The starting design is a 79-residue helical minibinder that lays its first two helices, and the loop between them, against a cyclophilin TM1367-like domain-containing protein.

Target sequence: MGKSIRIVSKGVVVEGRLNDSKTASEIEKLIPLVGRARTWGDEIYFPIPLDREIENGKETVEKGDIGYWPPGRALCLFFGPTPISAPGEIRPAGPVSVVGEMSGDLSALKNVKDGDEVKVEFAD

Starting design: DEDEDERYLKRFERFKEAFPKLLKRFEKNPKLVNPQTVDFLKDAMADMSETMPESHREEVRKFRARIIKALEKIKKRLQ

Predicted starting complex, target first:
């Protein structure tokens, strides 16, 4: 059972949970994370201070997945299709390590704009 | 120290493998990418270029210059 987290940006709060992967365990040690959002379709991402190889890489992900993209050392929040997604899929820029999932009303993440501060913190 | 160098070299190899494929997609259809994504990719290349072991920095810089030029061309098409 992984740690519960909360993703916060301006007035947007989304609940999530890290999984049991080794990459997720490393990310847990870095929380709280603070960064500046970058948007790409229905994906928000920002760099984190982690340099780790791909773990069980996924070429496509599910809505709500939290990923880690090693080339950019980026934490990625997927809440819908990216610009390179085919219909019915969510395709990252390249393979990602899935490190957790978000829950609740993910449509609120559409209000997060490029440059907005994003925090990832432990939830109660 | 040698383990740290190996990690940076593997990061560079991952870029060399994945990035040209992504650029080809963007070149064919620039509307698939926004200018902020281009800027992120440029920043990632700069970070890698500055953290690479000294013996490989020139190779990384040459690769970075090529990629940055391609990204700037794509960014112009978005406007």

Helix 1 runs past the target's Asp51, Glu53, Pro71 and Ala93, and the loop reaches the target's Ile84. Helix 2 covers the target's Trp40, Tyr45 and Trp69 and forms salt bridges with its Arg38 and Arg73.

None of these binders has been made or tested, so every structure and outcome is a prediction. Each design is compared with the parent sequence, the best one so far. Residues belong to the binder unless identified as the target's.

Problem: Arg11 hydrogen-bonds to the backbone of the target's Pro71 and lies against its like-charged Arg73, while Ala46 makes no lasting contact. What does p.Arg11Gln + p.Ala46Glu do?

Solution: Predicted binding is reduced, and the binder can no longer be placed reliably. Arginine may contribute more than the charge repulsion costs, though either mutation could be responsible.

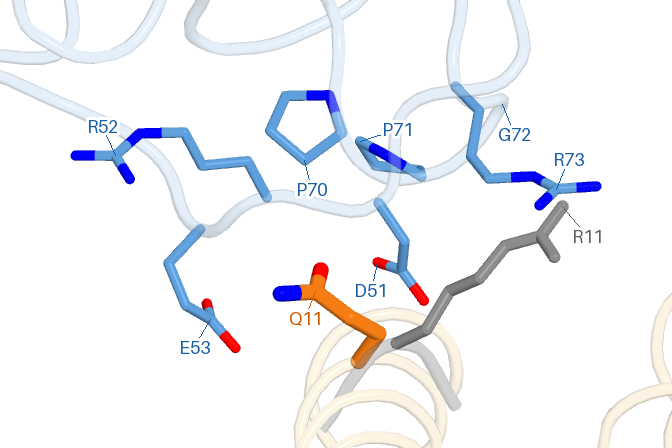
The p.Arg11Gln mutation, overlaid on the parent's pose near the target's Asp51, Pro71 and Arg73, with the old side chain gray, the new one orange and target residues blue. Dashes in these pictures mark polar contacts in a single prediction; the text goes by what most predictions agree on, which may be fewer bonds.

Problem: Asn34 is a loop residue without a regular partner, and Phe40 rests on the target's Tyr45 and Trp69. How does p.Asn34Leu + p.Phe40Trp fare?

Solution: It scores below the parent, with an uncertain pose. Tryptophan may be too bulky here, or leucine may disturb the loop.

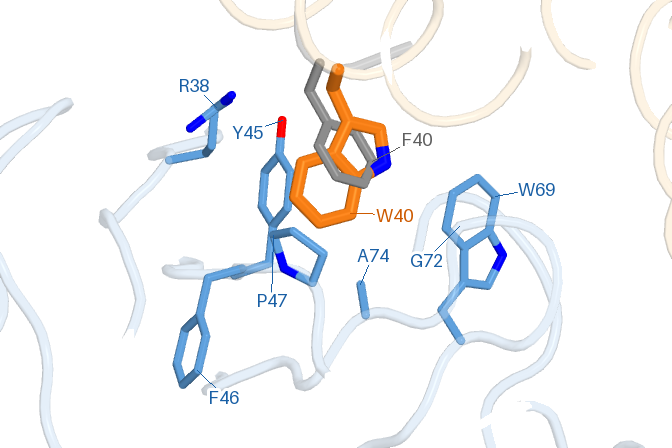
An overlay of p.Phe40Trp on the parent's pose, beside the target's Tyr45 and Trp69.

Problem: Arg64 sits on helix 3, away from the target. What happens with p.Arg64Glu?

Solution: Predicted binding is improved, and this design becomes the parent. Glu64 is also outside the interface, but Gln36, Asp43 and Ala44 now lean on the target's Thr39, Tyr45 and Trp69, respectively. Any effect is presumably indirect, perhaps through the binder's charge balance.

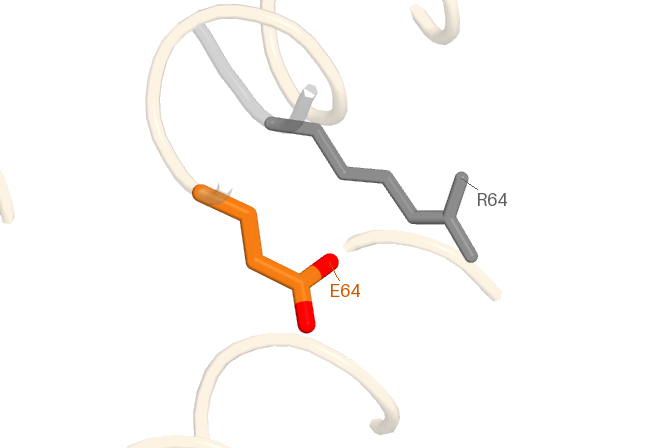
The p.Arg64Glu site, with no target residue close enough to draw.

Problem: Ala44 touches the target's Trp69. What comes of p.Ala44Phe?

Solution: The design scores below the parent. The new ring also reaches the target's Pro71 and Gly72, but Phe15 loses that proline and Gln36 loses its hydrogen bonds to the target's Thr39. The added bulk seems to displace existing contacts.

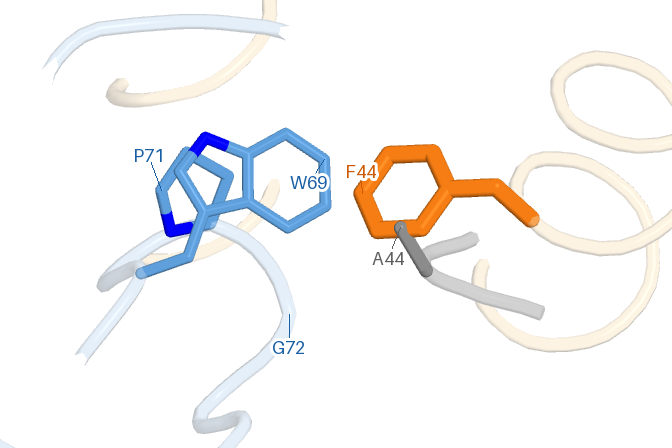
The p.Ala44Phe mutation beside the target's Trp69, Pro71 and Gly72.

Problem: Leu9 has no regular target contact, and Leu32 lies against the target's Ile84. What is the effect of p.Leu9Gln + p.Leu32Val?

Solution: This pair improves predicted binding and is carried forward. Val32 meets both Pro83 and Ile84 of the target, and Asp39 gains a salt bridge with the target's Arg38. Compact valine may fit the loop better, although Gln9 could help from outside the interface.

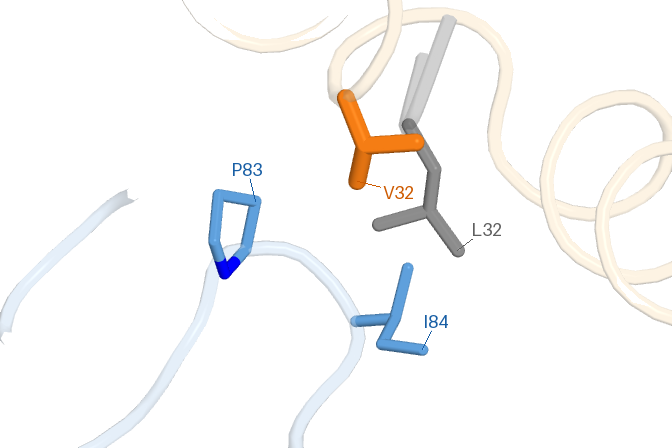
The p.Leu32Val mutation next to the target's Pro83 and Ile84.

Problem: Arg11 now contacts the target's Asp51 and Arg73. Asp43 forms a salt bridge with the target's Arg38 and a hydrogen bond with its Tyr45. Where does p.Arg11Gln + p.Asp43Ala lead?

Solution: Predicted binding is sharply reduced. Gln11 keeps only the target's Arg73, and Ala43 touches the target's Arg38 but cannot make either polar bond. Both losses plausibly contribute.

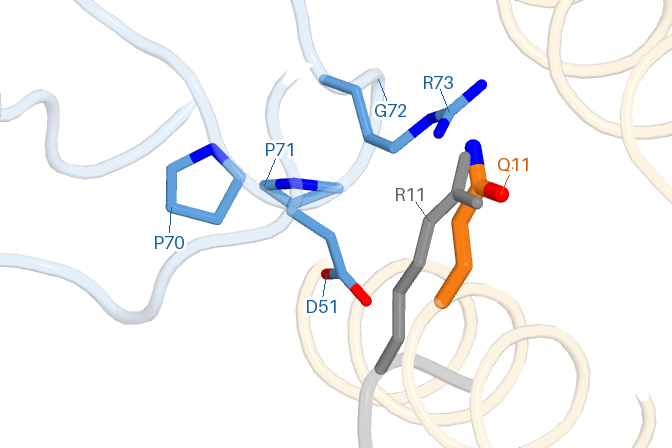
The p.Arg11Gln mutation near the target's Asp51, Pro71 and Arg73.

Problem: Gln36 hydrogen-bonds to the target's Thr39 and Gly41, while Phe40 nestles among the target's Trp40, Tyr45, Trp69 and Ala93. What follows from p.Gln36Gly + p.Phe40Ser?

Solution: The design scores far below the parent and has no dependable pose. Removing a polar anchor and an aromatic ring together probably leaves helix 2 little grip, and glycine may also loosen the helix.

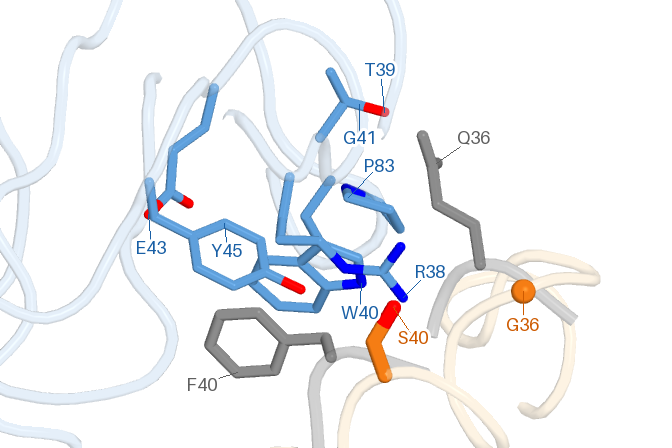
The p.Gln36Gly + p.Phe40Ser mutations, overlaid on the parent's pose near the target's Thr39, Trp40, Gly41 and Tyr45.

Problem: Leu22 sits against the target's Ala93. How does the interface respond to p.Leu22Trp?

Solution: Predicted binding is greatly reduced. Trp22 contacts the target's Trp69 and Pro71 instead, while Arg25 and Phe26 lose the target's Arg91 and Ile84. The large ring probably pries this end of helix 1 away.

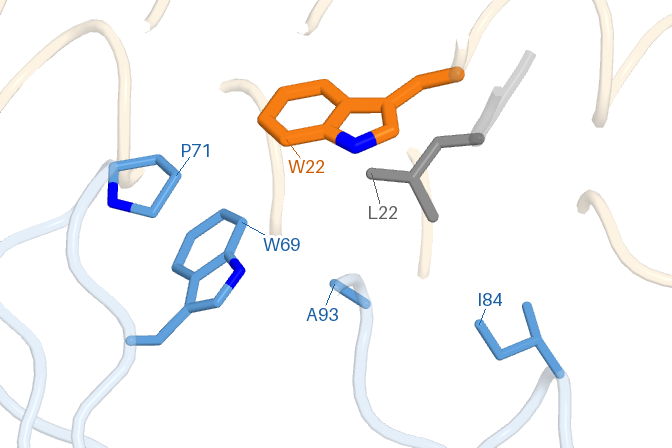
The p.Leu22Trp mutation among the target's Trp69, Pro71, Ile84 and Ala93.

Problem: Val32 touches the target's Pro83 and Ile84, and Gln36 bonds to its Thr39 and Gly41. What about p.Val32Leu + p.Gln36Asp?

Solution: This scores below the parent. Leu32 retains only the target's Ile84, and Asp36 just grazes the target's Trp40. Aspartate looks too short to make the hydrogen bonds, though the return to leucine may also cost something.

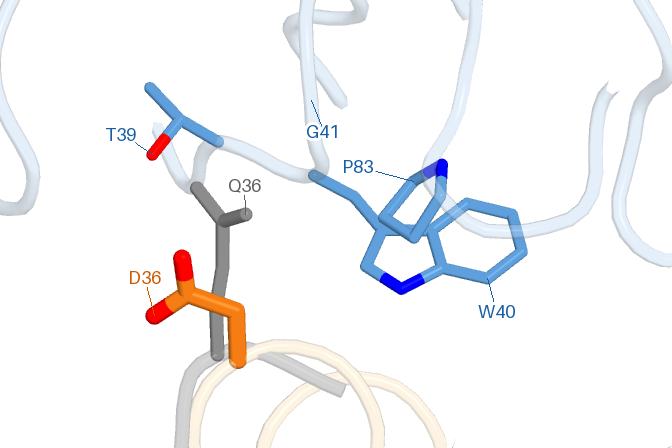
The p.Gln36Asp mutation near the target's Thr39, Trp40 and Gly41.

Problem: Arg25 lies against the target's like-charged Arg91, and Asp47 forms a salt bridge with the target's Arg73. What does p.Arg25Gly + p.Asp47Asn bring?

Solution: A large reduction in predicted binding follows. Gly25 loses contact, and Asn47 touches the target's Gly72 and trades the salt bridge for a hydrogen bond. The lost charge pair, a glycine-weakened helix, or both could explain it.

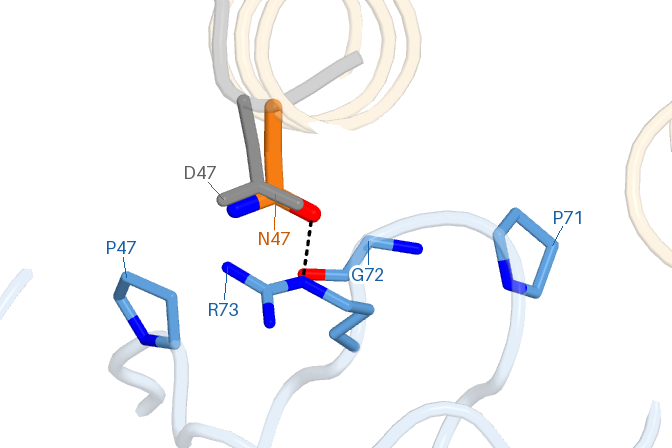
The p.Asp47Asn mutation beside the target's Gly72 and Arg73.

Problem: Arg11 lies between the target's Asp51 and Arg73. How does p.Arg11Lys compare?

Solution: It scores far below the parent, and its placement becomes unreliable. Lysine keeps the charge, so this position probably depends on arginine's flat guanidinium group, with its reach and hydrogen-bonding capacity.

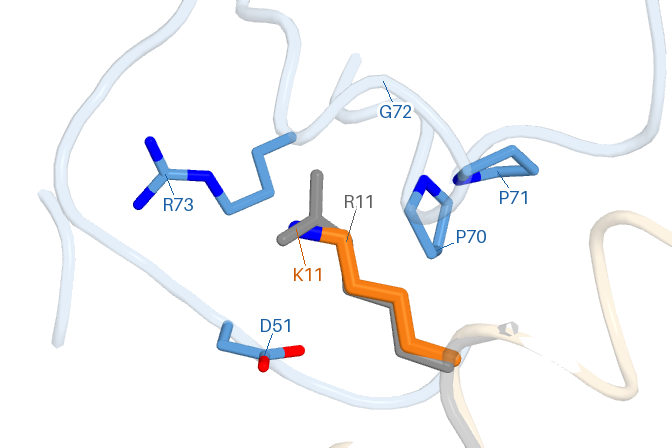
An overlay of p.Arg11Lys on the parent's pose, near the target's Asp51, Pro71 and Arg73.

Problem: Val32 meets the target's Pro83 and Ile84, and Phe40 occupies the target's aromatic patch. What results from p.Val32Asp + p.Phe40Tyr?

Solution: Predicted binding is strongly reduced. Tyr40 keeps the ring contacts and adds a hydrogen bond to the target's Glu43, but Asp32 only brushes the target's Ile84. A charge is likely a poor match for that nonpolar spot, and the tyrosine hydroxyl may carry its own cost.

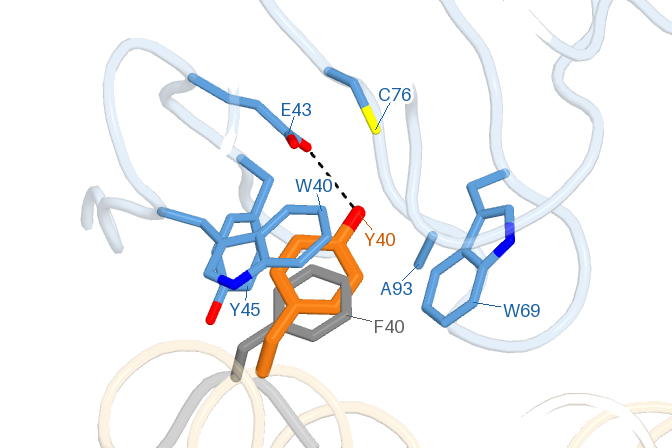
The p.Phe40Tyr mutation among the target's Trp40, Glu43, Tyr45 and Trp69.

Problem: Asp43 engages both Arg38 and Tyr45 of the target. What changes with p.Asp43Glu?

Solution: The design falls below the parent. Glu43 keeps the salt bridge but loses the target's Tyr45, suggesting that aspartate's shorter length lets it serve both partners.

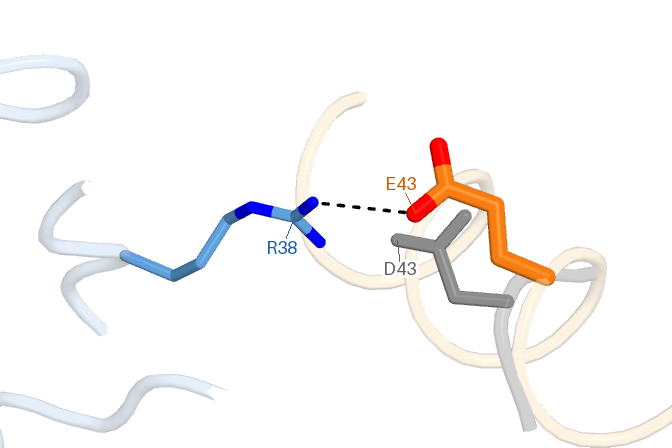
The p.Asp43Glu mutation beside the target's Arg38, with the old binder overlaid on the new pose.

Problem: Phe40 contacts the target's Trp40, Tyr45, Trp69 and Ala93. What is the outcome of p.Phe40Asn?

Solution: Predicted binding is greatly reduced, and no trustworthy pose emerges. This mutation alone shows that the position matters, probably because a small polar amide cannot replace a ring among aromatic neighbors.

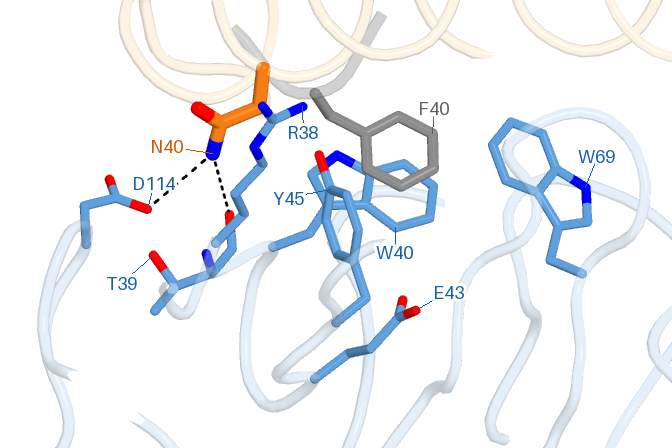
The p.Phe40Asn mutation near the target's Trp40, Tyr45 and Trp69.

Problem: Arg25 sits against the target's Arg91. What does the charge reversal p.Arg25Glu do?

Solution: Predicted binding is essentially unchanged, and the parent stays. Glu25 forms no lasting contact, so the possible salt bridge never appears. Arginine seems dispensable here, which points to glycine itself or Asn47 in the earlier p.Arg25Gly + p.Asp47Asn design.

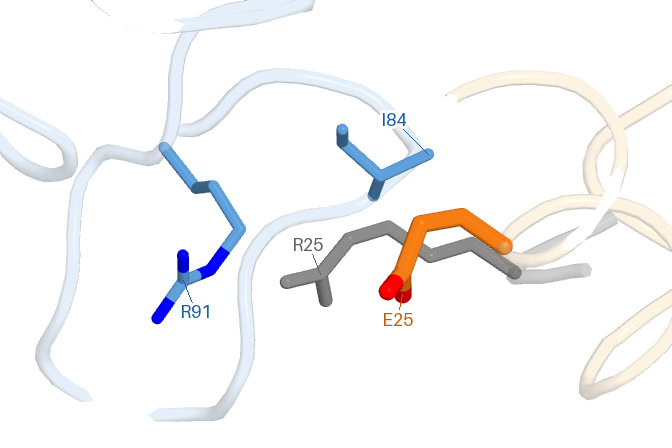
The p.Arg25Glu mutation near the target's Ile84 and Arg91.

Problem: Phe15 rests on the target's Pro71, and Gln36 bonds to its Thr39 and Gly41. How does p.Phe15Ser + p.Gln36Asn turn out?

Solution: It scores below the parent, and the binder shifts. Ser15 leaves the interface, while Asn36 bonds to the target's Asp114 and, through the backbone, its Arg38. The shorter side chains seem unable to hold the original arrangement.

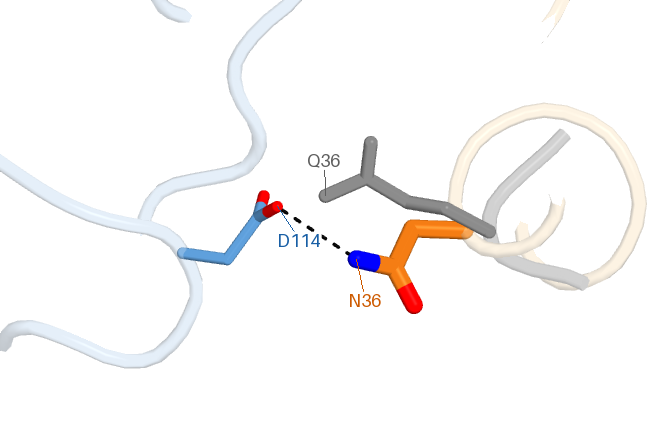
The p.Gln36Asn mutation beside the target's Asp114, with the old binder overlaid on the new pose.

Problem: Arg11 contacts the target's Asp51 and Arg73, and Phe40 sits in the aromatic patch. What happens under p.Arg11Trp + p.Phe40Met?

Solution: Predicted binding is much reduced. Both replacements keep their neighbors, and Trp11 adds a hydrogen bond to the backbone of the target's Pro71. Elsewhere, Asp39 loses its salt bridge and Ala44 loses the target's Trp69, but the contacts do not fully explain so large a drop.

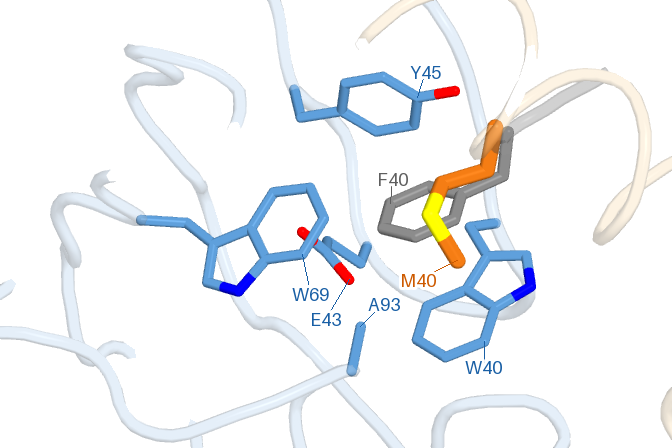
The p.Phe40Met mutation among the target's Trp40, Tyr45, Trp69 and Ala93.

Problem: Asp39 pairs with the target's Arg38, and Met48 lightly touches the target's Pro71. What is the result of p.Asp39Lys + p.Met48Leu?

Solution: The design scores below the parent. Lys39 pairs with the target's Asp114 instead, Leu48 loses contact, and Asp43 lets go of the target's Tyr45. The new salt bridge apparently does not make up for these losses.

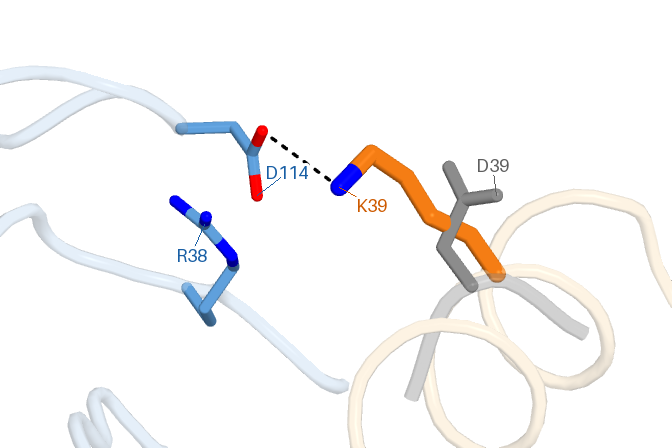
The p.Asp39Lys mutation near the target's Arg38 and Asp114.

Problem: Arg14 forms a salt bridge with the target's Asp51 and touches its Glu53, while Gln36 bonds to its Thr39 and Gly41. How does p.Arg14Lys + p.Gln36Glu fare?

Solution: Predicted binding is improved, and both mutations are kept. Glu36 preserves hydrogen bonds to the target's Thr39 and Gly41, probably because it matches glutamine's length. Lys14 only skims the target's Glu53, but Lys10 now forms a salt bridge there and Tyr8 reaches the target's Asp51. Neither mutation can be credited alone.

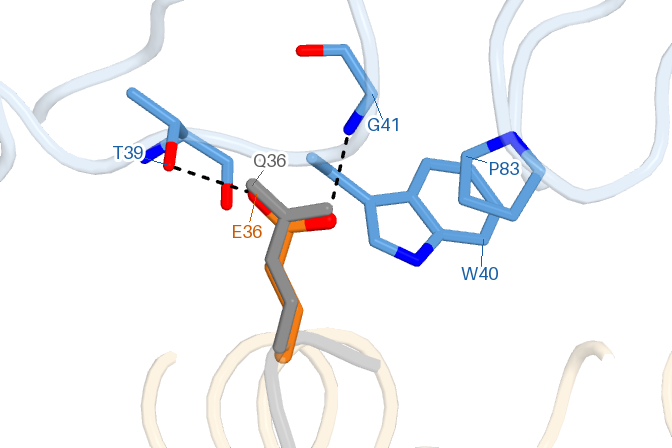
The p.Gln36Glu mutation beside the target's Thr39, Trp40 and Gly41.

That last design is the best overall. It carries p.Leu9Gln + p.Arg14Lys + p.Leu32Val + p.Gln36Glu + p.Arg64Glu, has a confidently modelled interface, and scores far above the start.

Final design: DEDEDERYQKRFEKFKEAFPKLLKRFEKNPKVVNPETVDFLKDAMADMSETMPESHREEVRKFEARIIKALEKIKKRLQ

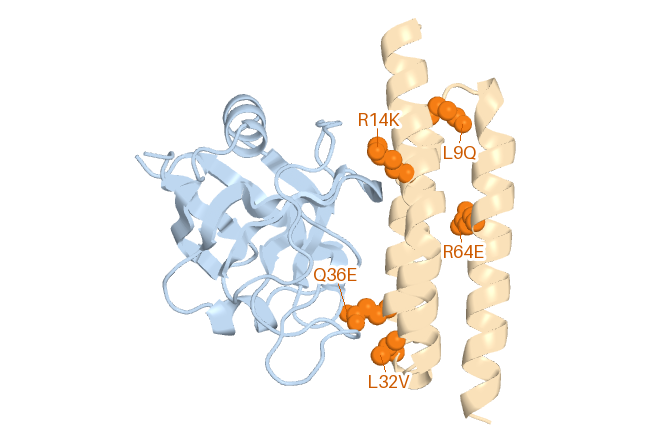
The final complex, with the target pale blue, the binder pale orange and side chains that differ from the start as orange spheres.

On helix 2, the predictions favor Phe40 against the target's aromatic patch, with a small Ala44 beside it. They favor glutamate or glutamine at position 36, long enough to reach the target's Thr39 and Gly41. Asp39 and Asp43 complement the target's Arg38, with Asp43 also bonding to its Tyr45, and Asp47 pairs with its Arg73.

On helix 1, they favor arginine specifically at position 11, despite the like charge nearby, while Arg7 and Lys10 pair with the target's Asp51 and Glu53. Phe15, Leu22 and the loop's Val32 supply nonpolar contacts with the target's Pro71, Ala93 and Pro83, respectively. Position 25 tolerates either charge.

The predictions argue against bulky rings at positions 22 and 44, lysine at 11, a small polar residue at 40 and a longer acid at 43. Shortening position 36, putting a charge at 32, or removing the negative charge at 39 or 47 also looks unfavorable, though those changes were seen only alongside other mutations.